The target is a DUF5605 domain-containing protein from the Terrabacteria group, possibly a single domain of it: MNPEEVLWWSKGGKLTGSSPDRIAFLRRIVEESPGGVLDPLPSDWDVPCAGVKDDYYLYYFGFNQPKFRNMNRKAGIHYRVEIIDTWNMTVETLPGTYEGSFRIELPGTQYMAVRLTRAVS

The starting binder is a nanobody, numbered sequentially rather than by an antibody scheme: EVQLVESGGGLVQTGDSLRLSCAASGSIIGGGTAAWFRQAPGKQRELVARVWGNGNTNYADFAKVRFTISRDTAKQTVYLQMSSLRPEDTAVYYCAVFAGFRHYWGQGTQVTVSS

Modelled complex:
Amino acid sequence: MNPEEVLWWSKGGKLTGSSPDRIAFLRRIVEESPGGVLDPLPSDWDVPCAGVKDDYYLYYFGFNQPKFRNMNRKAGIHYRVEIIDTWNMTVETLPGTYEGSFRIELPGTQYMAVRLTRAVS
Amino acid sequence: EVQLVESGGGLVQTGDSLRLSCAASGSIIGGGTAAWFRQAPGKQRELVARVWGNGNTNYADFAKVRFTISRDTAKQTVYLQMSSLRPEDTAVYYCAVFAGFRHYWGQGTQVTVSS
Repeated sequence: MNPEEVLWWSKGGKLTGSSPDRIAFLRRIVEESPGGVLDPLPSDWDVPCAGVKDDYYLYYFGFNQPKFRNMNRKAGIHYRVEIIDTWNMTVETLPGTYEGSFRIELPGTQYMAVRLTRAVS
Repeated sequence: EVQLVESGGGLVQTGDSLRLSCAASGSIIGGGTAAWFRQAPGKQRELVARVWGNGNTNYADFAKVRFTISRDTAKQTVYLQMSSLRPEDTAVYYCAVFAGFRHYWGQGTQVTVSS
């Protein structure tokens, strides 16, 4: 057993044992954002939203356990929708594009995010 | 490189049952989302069913009663049990796994339901 792993465990080291992979996952999510930054945006829900108005929205649900979310976006702008599990480090890209009002199904677990990216024709 | 291979498709009659299998050549099932999609000629690919990493499932409305998704993480296989098949279920069925930033897709298996 590595002594640093034991010390890490005594200070919450179990979380740190997975932290490098999760940090790399989250860093890539940020780097994929326009300009490599996450600027705050108004949200339709009581959750943080960041991105670029009309072009990119990243919602983070934190401790909420959403089973779905209804999105209300401007008609005429089509989005690619991705479901992001920040805990298990997965990205699911929904097929096709979405516009206007639409429903996104979610697993009902914590630490979920949803990403809308304006589709290019 | 990990691949997904679907099997179990074929020609069946209305009312029949069919079980699709999707085998992964590596260990990618269980840590992410596994799903079945289908695409009929001239139509967009649509979700049939998914199983999340935590084991929770989600189904399209047309599949909720008649289809069941399951997985066997030891065998690295995803299944779609289809019952009460209808001609409208005729499509190519695709297996997908979403693990990390990687999206794995099978080549598809044809399901044809005759009246």

The site centres on the target's M89–T93 strand and the loop that follows it. On one side lies the E105–P107 stretch, and on the other a helix bearing F25, R28 and E32. The nanobody's CDR3 runs along the strand and reaches the helix, while CDR2 covers E105–P107 and framework F37 rests on target P95. All structures and outcomes here are model predictions, with no experiment behind them.

The first variant combines N56D, F98N and H103Y. Binder N56 hydrogen-bonds to the target's P107 backbone, F98 lies against target E92, and H103 bonds to target T93 and the V91 backbone. The variant ranks far lower than the start and has no reliable pose. With contacts in both loops changed together, no single substitution can be blamed.

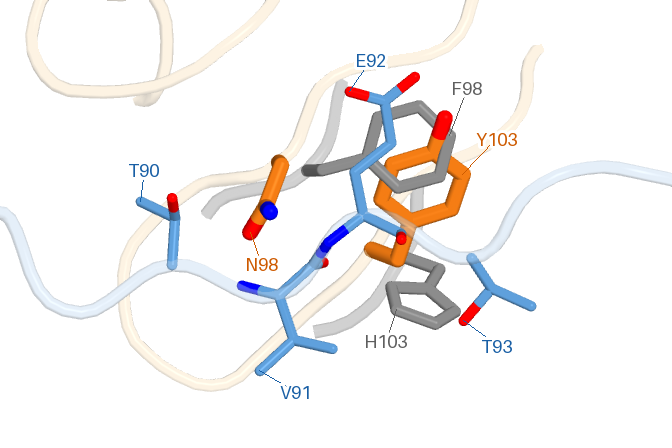
F98N and H103Y laid onto the earlier pose near target T90–T93, with old side chains gray, new ones orange and target residues blue. Here and below, any dashes link polar atoms that lie close in one sampled model; the text follows the consensus of the predictions, so the two can differ.

G100Y replaces a CDR3 glycine whose backbone pairs with that of target M89 and V91. It is predicted to destabilize the complex severely, leaving the binder's position uncertain. Such close pairing probably leaves little room for a ring.

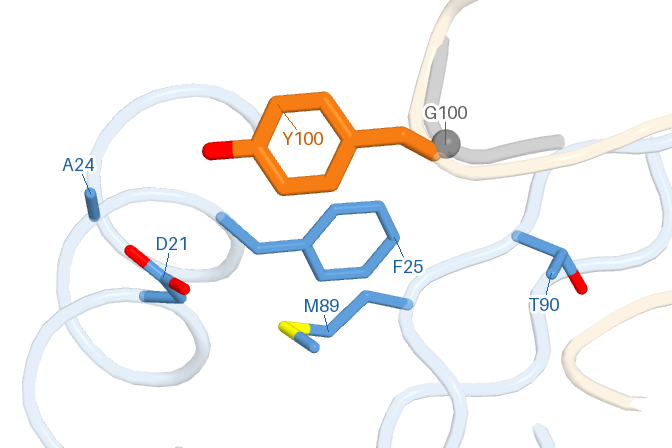
G100Y near target D21, A24, F25, M89 and T90.

H103N changes only the histidine that bonds to target V91 and T93. This variant scores above the start and becomes the working design. The asparagine hydrogen-bonds to both the side chain and the backbone of T93, suggesting that a compact, neutral amide suits this strand edge.

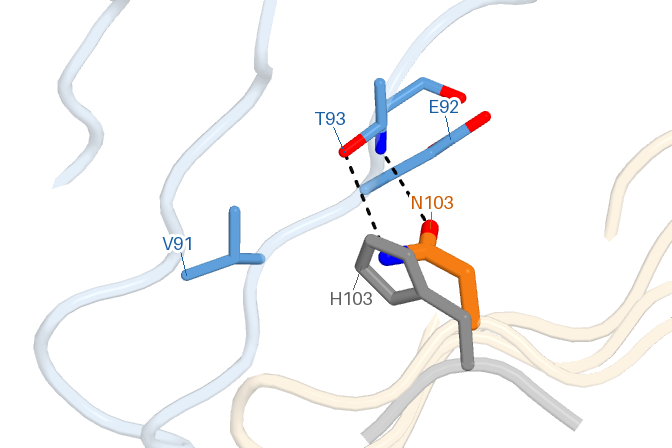
H103N beside target V91, E92 and T93.

N58Y, G100L and F101Y then alter the asparagine against target E105, the strand-pairing glycine, and the phenylalanine nestled among target F25, R28, I29 and V91. The result falls far below the working design, and no convincing pose emerges. Bulk at position 100 is a likely cause, though the other substitutions may contribute.

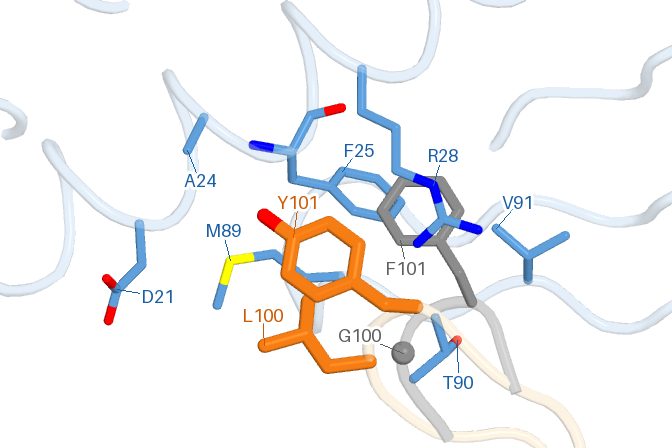
F101Y and G100L near target F25, R28 and M89–V91.

N58S shortens the side chain that touches target E105. The ranking hardly moves, and the substitution is not kept. Serine makes no lasting contact, and binder N103 loses its bond to the T93 side chain, so neither interaction seems essential here.

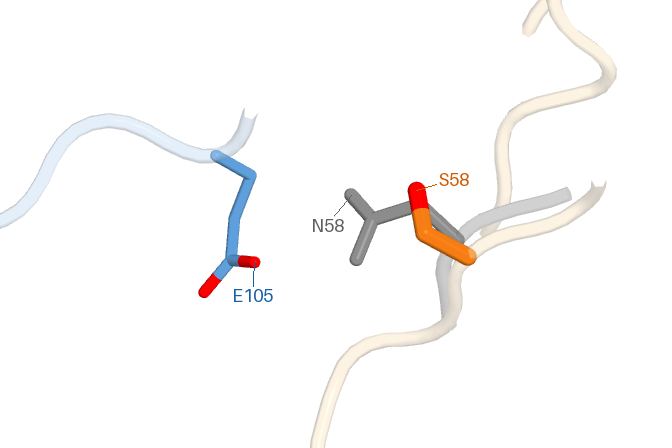
N58S beside target E105.

R50Y and R102N replace the arginine that forms a salt bridge with target E92 and another that has no persistent contact. Together they rank much lower, with no dependable placement of the binder. Losing the salt bridge could matter, but this pair alone cannot establish that.

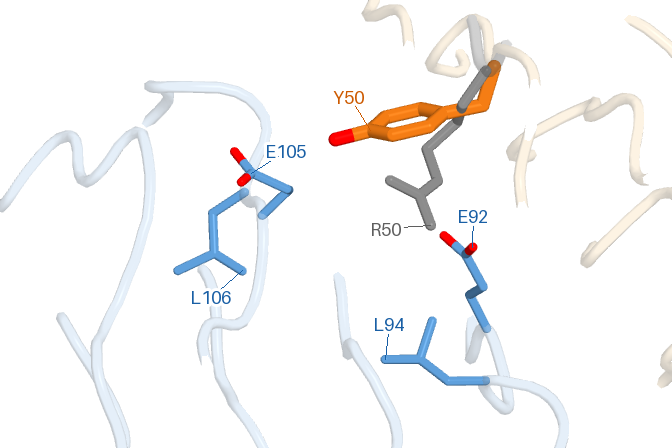
R50Y laid onto the earlier pose near target E92, L94, E105 and L106.

G100R and N103D put charges on two residues that hydrogen-bond to the target strand at M89, V91 and T93. The variant scores below the working design. R100 gains a salt bridge to target D21 and leans on M89, but the backbone pairing is gone, D103 only grazes the strand, and binder F101 leaves I29 and V91. The new ion pair apparently cannot make up for these losses.

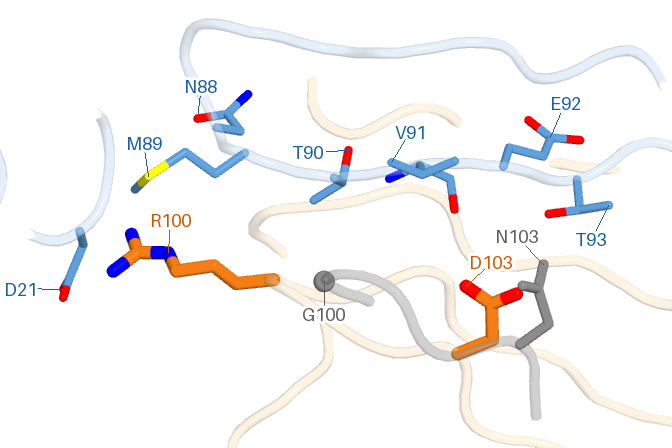
G100R and N103D near target D21 and N88–T93.

W52D and A99G change the tryptophan lying across target E105, L106 and P107 and an alanine that brushes target T90. The pair is predicted to destabilize the complex greatly, and the pose becomes uncertain. Exchanging a broad ring for a carboxylate beside E105 is the likelier problem, although glycine could also loosen CDR3.

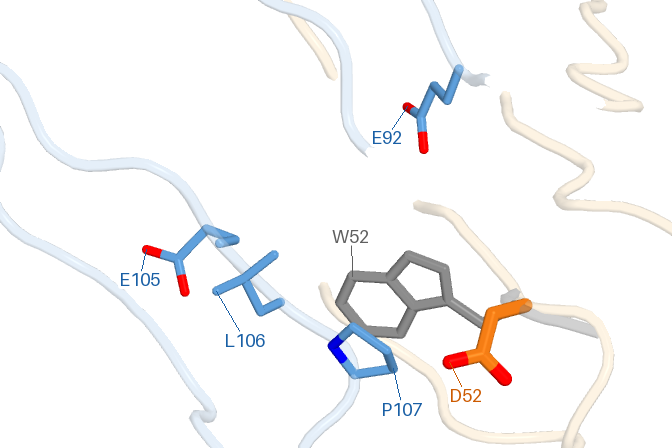
W52D laid onto the earlier pose near target E92 and E105–P107.

A34S adds a hydroxyl at a CDR1 position with no regular target contact. It ranks about level with the working design and is set aside. The serine finds no partner either, and binder R50 loses its packing against E92 at no evident cost.

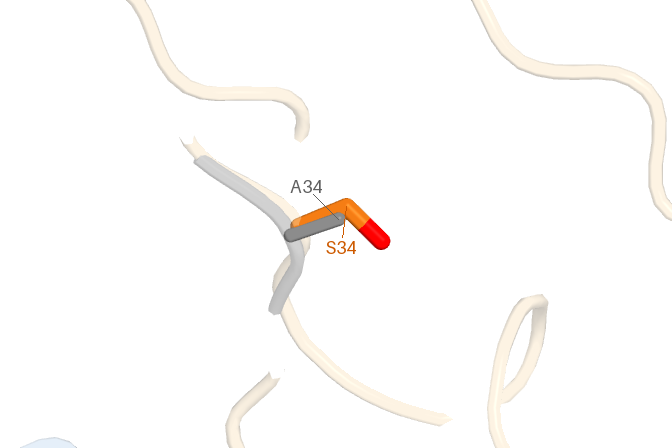
A34S, with no target residue close enough to draw.

G100A adds just a methyl group to the glycine paired with target M89 and V91. It ranks lower. Alanine touches M89 and keeps that backbone bond but loses the one to V91. Binder F101 also slips off I29 and V91, and N103 lets go of the T93 backbone. Even a methyl seems enough to shift the loop along its length.

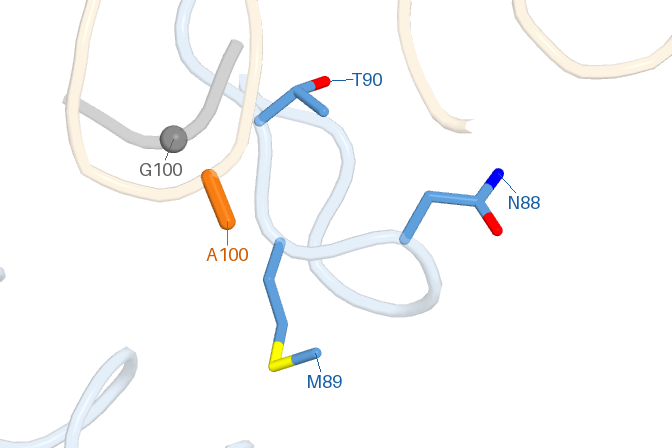
G100A beside target N88, M89 and T90.

A99S modifies the neighbouring alanine, which only skims target T90. Predicted stability is essentially unchanged, and alanine stays. Serine skims T90 in the same way, so the hydroxyl appears to add nothing.

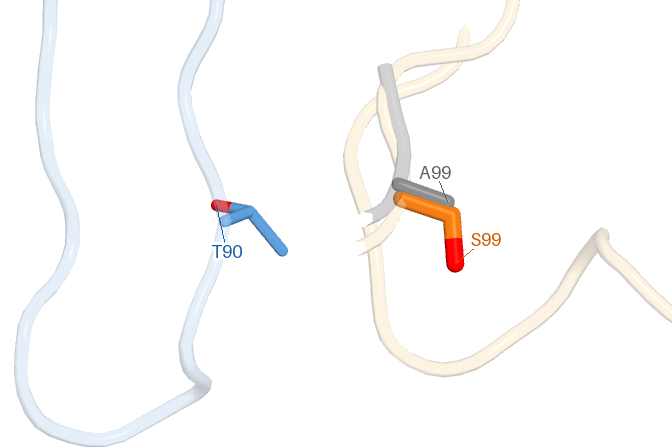
A99S beside target T90.

F101D and N103E make acids of the phenylalanine on the target's F25–I29 helical patch and the asparagine bonded to T93. This variant scores far below the working design and yields no trustworthy pose. Aspartate may be too short to cover F25, and glutamate may suit the strand edge near E92 poorly, but their effects cannot be separated.

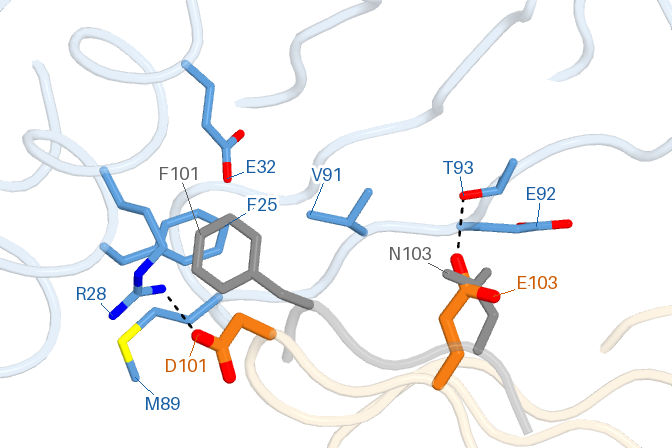
F101D and N103E near target F25, R28, E32 and V91–T93.

G31N, at a glycine lightly touching target N88 and T90, comes with G100A at the strand-pairing glycine. The combination ranks lower. N31 only brushes N88, while A100 touches M89 without any backbone pairing. Binder N54 picks up target T109, but N103 loses the T93 backbone. The methyl at position 100 could again account for the decline.

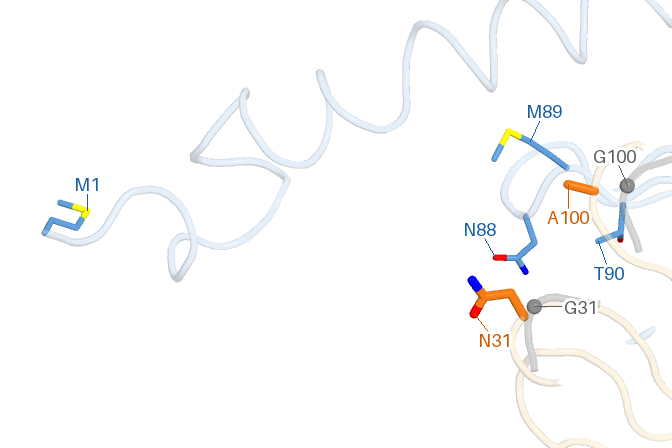
G100A and G31N near target M1 and N88–T90.

R50Y, N58S and R102N now appear together, replacing the arginine paired with target E92, the asparagine on target E105 and the arginine without a partner. The variant scores far above the working design, and all three substitutions are carried forward. Y50 hydrogen-bonds to E92 and packs against both E92 and E105, while S58 bonds to the target's L106 backbone. N102 remains free, and N103 loses its bond to the T93 side chain. The framework joins in, with Q44 meeting target G96 and the T97 backbone, and L47 meeting E105.

N58S is neutral alone and the other two rank far lower without it, so the gain depends on the combination. Perhaps the smaller serine makes room for the tyrosine, letting this face settle closer to the target.

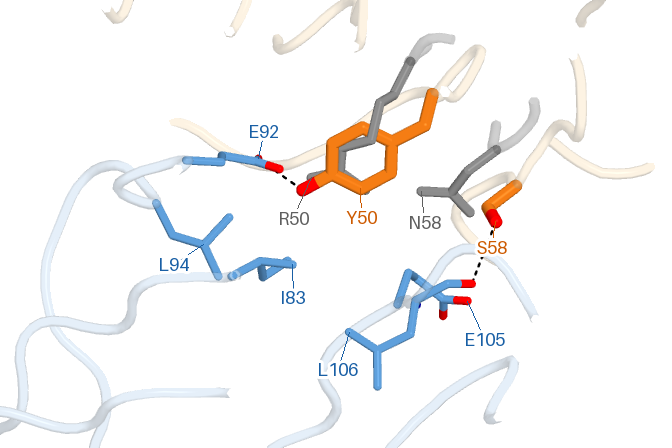
R50Y and N58S near target I83, E92, L94, E105 and L106.

A34S returns in this new background, where the alanine still has no stable contact. The two designs rank about equally, and alanine is retained. Serine again has no target partner, consistent with a position outside the interface.

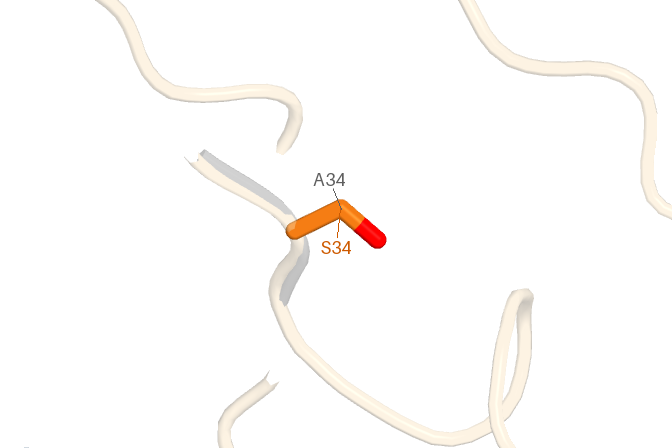
A34S, with no target residue within drawing range.

G53I and F101E replace a CDR2 glycine with no steady partner and the phenylalanine among target F25, R28, I29 and V91. They are predicted to stabilize the complex and both enter the working design. I53 packs against target N88. E101 still touches F25 and forms a salt bridge with R28, although it sits near the like-charged E32. Glutamate's length may let it combine packing with ion pairing, but the gain could come from either substitution or both.

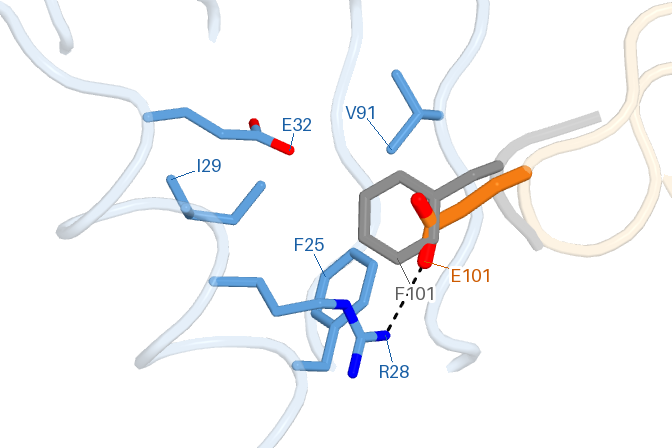
F101E among target F25, R28, I29, E32 and V91.

Y50V and Y59R exchange the tyrosine spanning target E92 and E105 and another at the fringe of E105. The variant ranks much lower, without a credible pose. Valine offers neither the reach nor the hydroxyl of Y50, a plausible cause, though Y59R may share the blame.

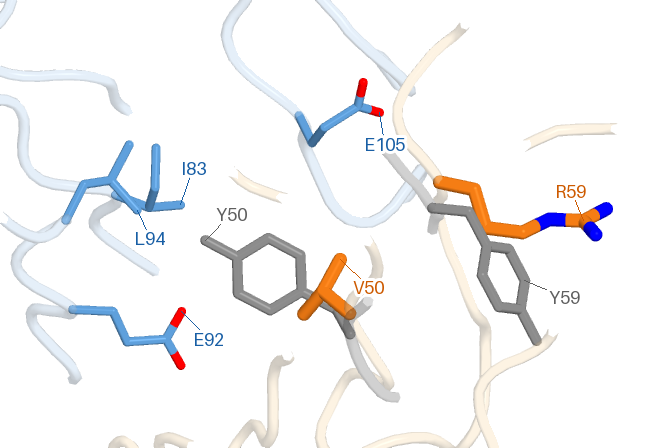
Y50V and Y59R near target I83, E92, L94 and E105.

N56D and F98L alter the asparagine bonded to the target's P107 backbone and the ring against target E92. They score far below the working design, and the binder has no well-defined position. Aspartate cannot donate a side-chain hydrogen bond to a carbonyl, and leucine lacks the flat ring. Both variants with N56D also change F98, so either position could be responsible.

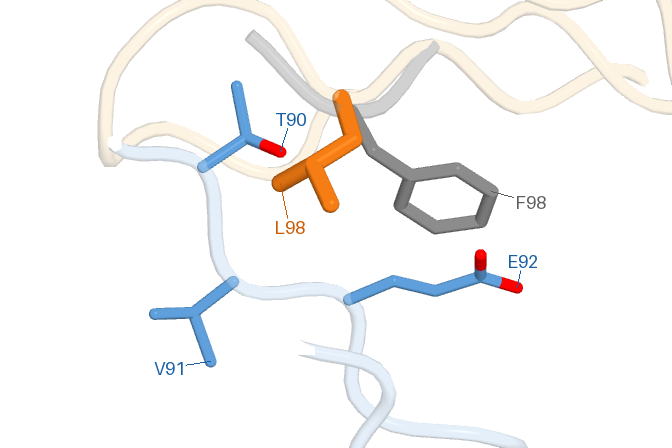
F98L laid onto the earlier pose near target T90, V91 and E92.

The best design overall carries R50Y, G53I, N58S, F101E, R102N and H103N. It ranks far higher than the start, and its interface is predicted with confidence: EVQLVESGGGLVQTGDSLRLSCAASGSIIGGGTAAWFRQAPGKQRELVAYVWINGNTSYADFAKVRFTISRDTAKQTVYLQMSSLRPEDTAVYYCAVFAGENNYWGQGTQVTVSS

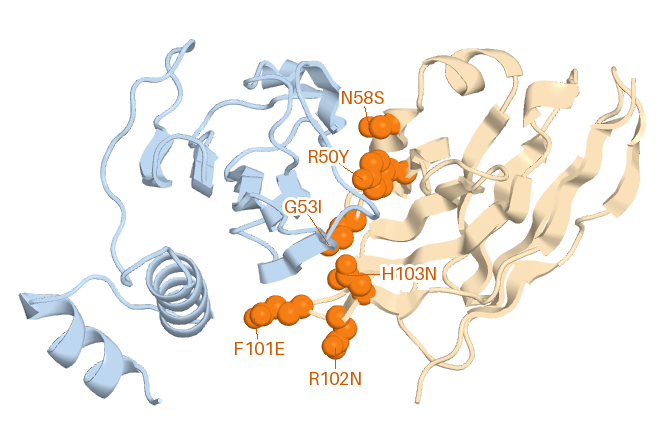
The final complex, with the target pale blue, the binder pale orange and side chains that differ from the start as orange spheres.

The predictions favor a CDR3 that lies close along the target strand, with glycine at 100 pairing with V91 and asparagine at 103 bonding to the V91 and T93 backbone. Around target E92 and E105–P107, they favor aromatic packing and neutral hydrogen bonding. Y50 works there together with S58, and W52, N56 and F98 are best retained, although none of those three is changed alone. At the helix, position 101 accommodates phenylalanine or, alongside I53 on target N88, a glutamate that reaches R28. Framework F37, Q44, R45 and W105 complete the interface on the target's P95–T97 loop.

The predictions argue against any side chain at 100 and against tyrosine at 50 while asparagine remains at 58. Acids at 52, 56 or 103 also look unfavorable, though each appears only with other substitutions. Serine at 34 or 99 makes little predicted difference.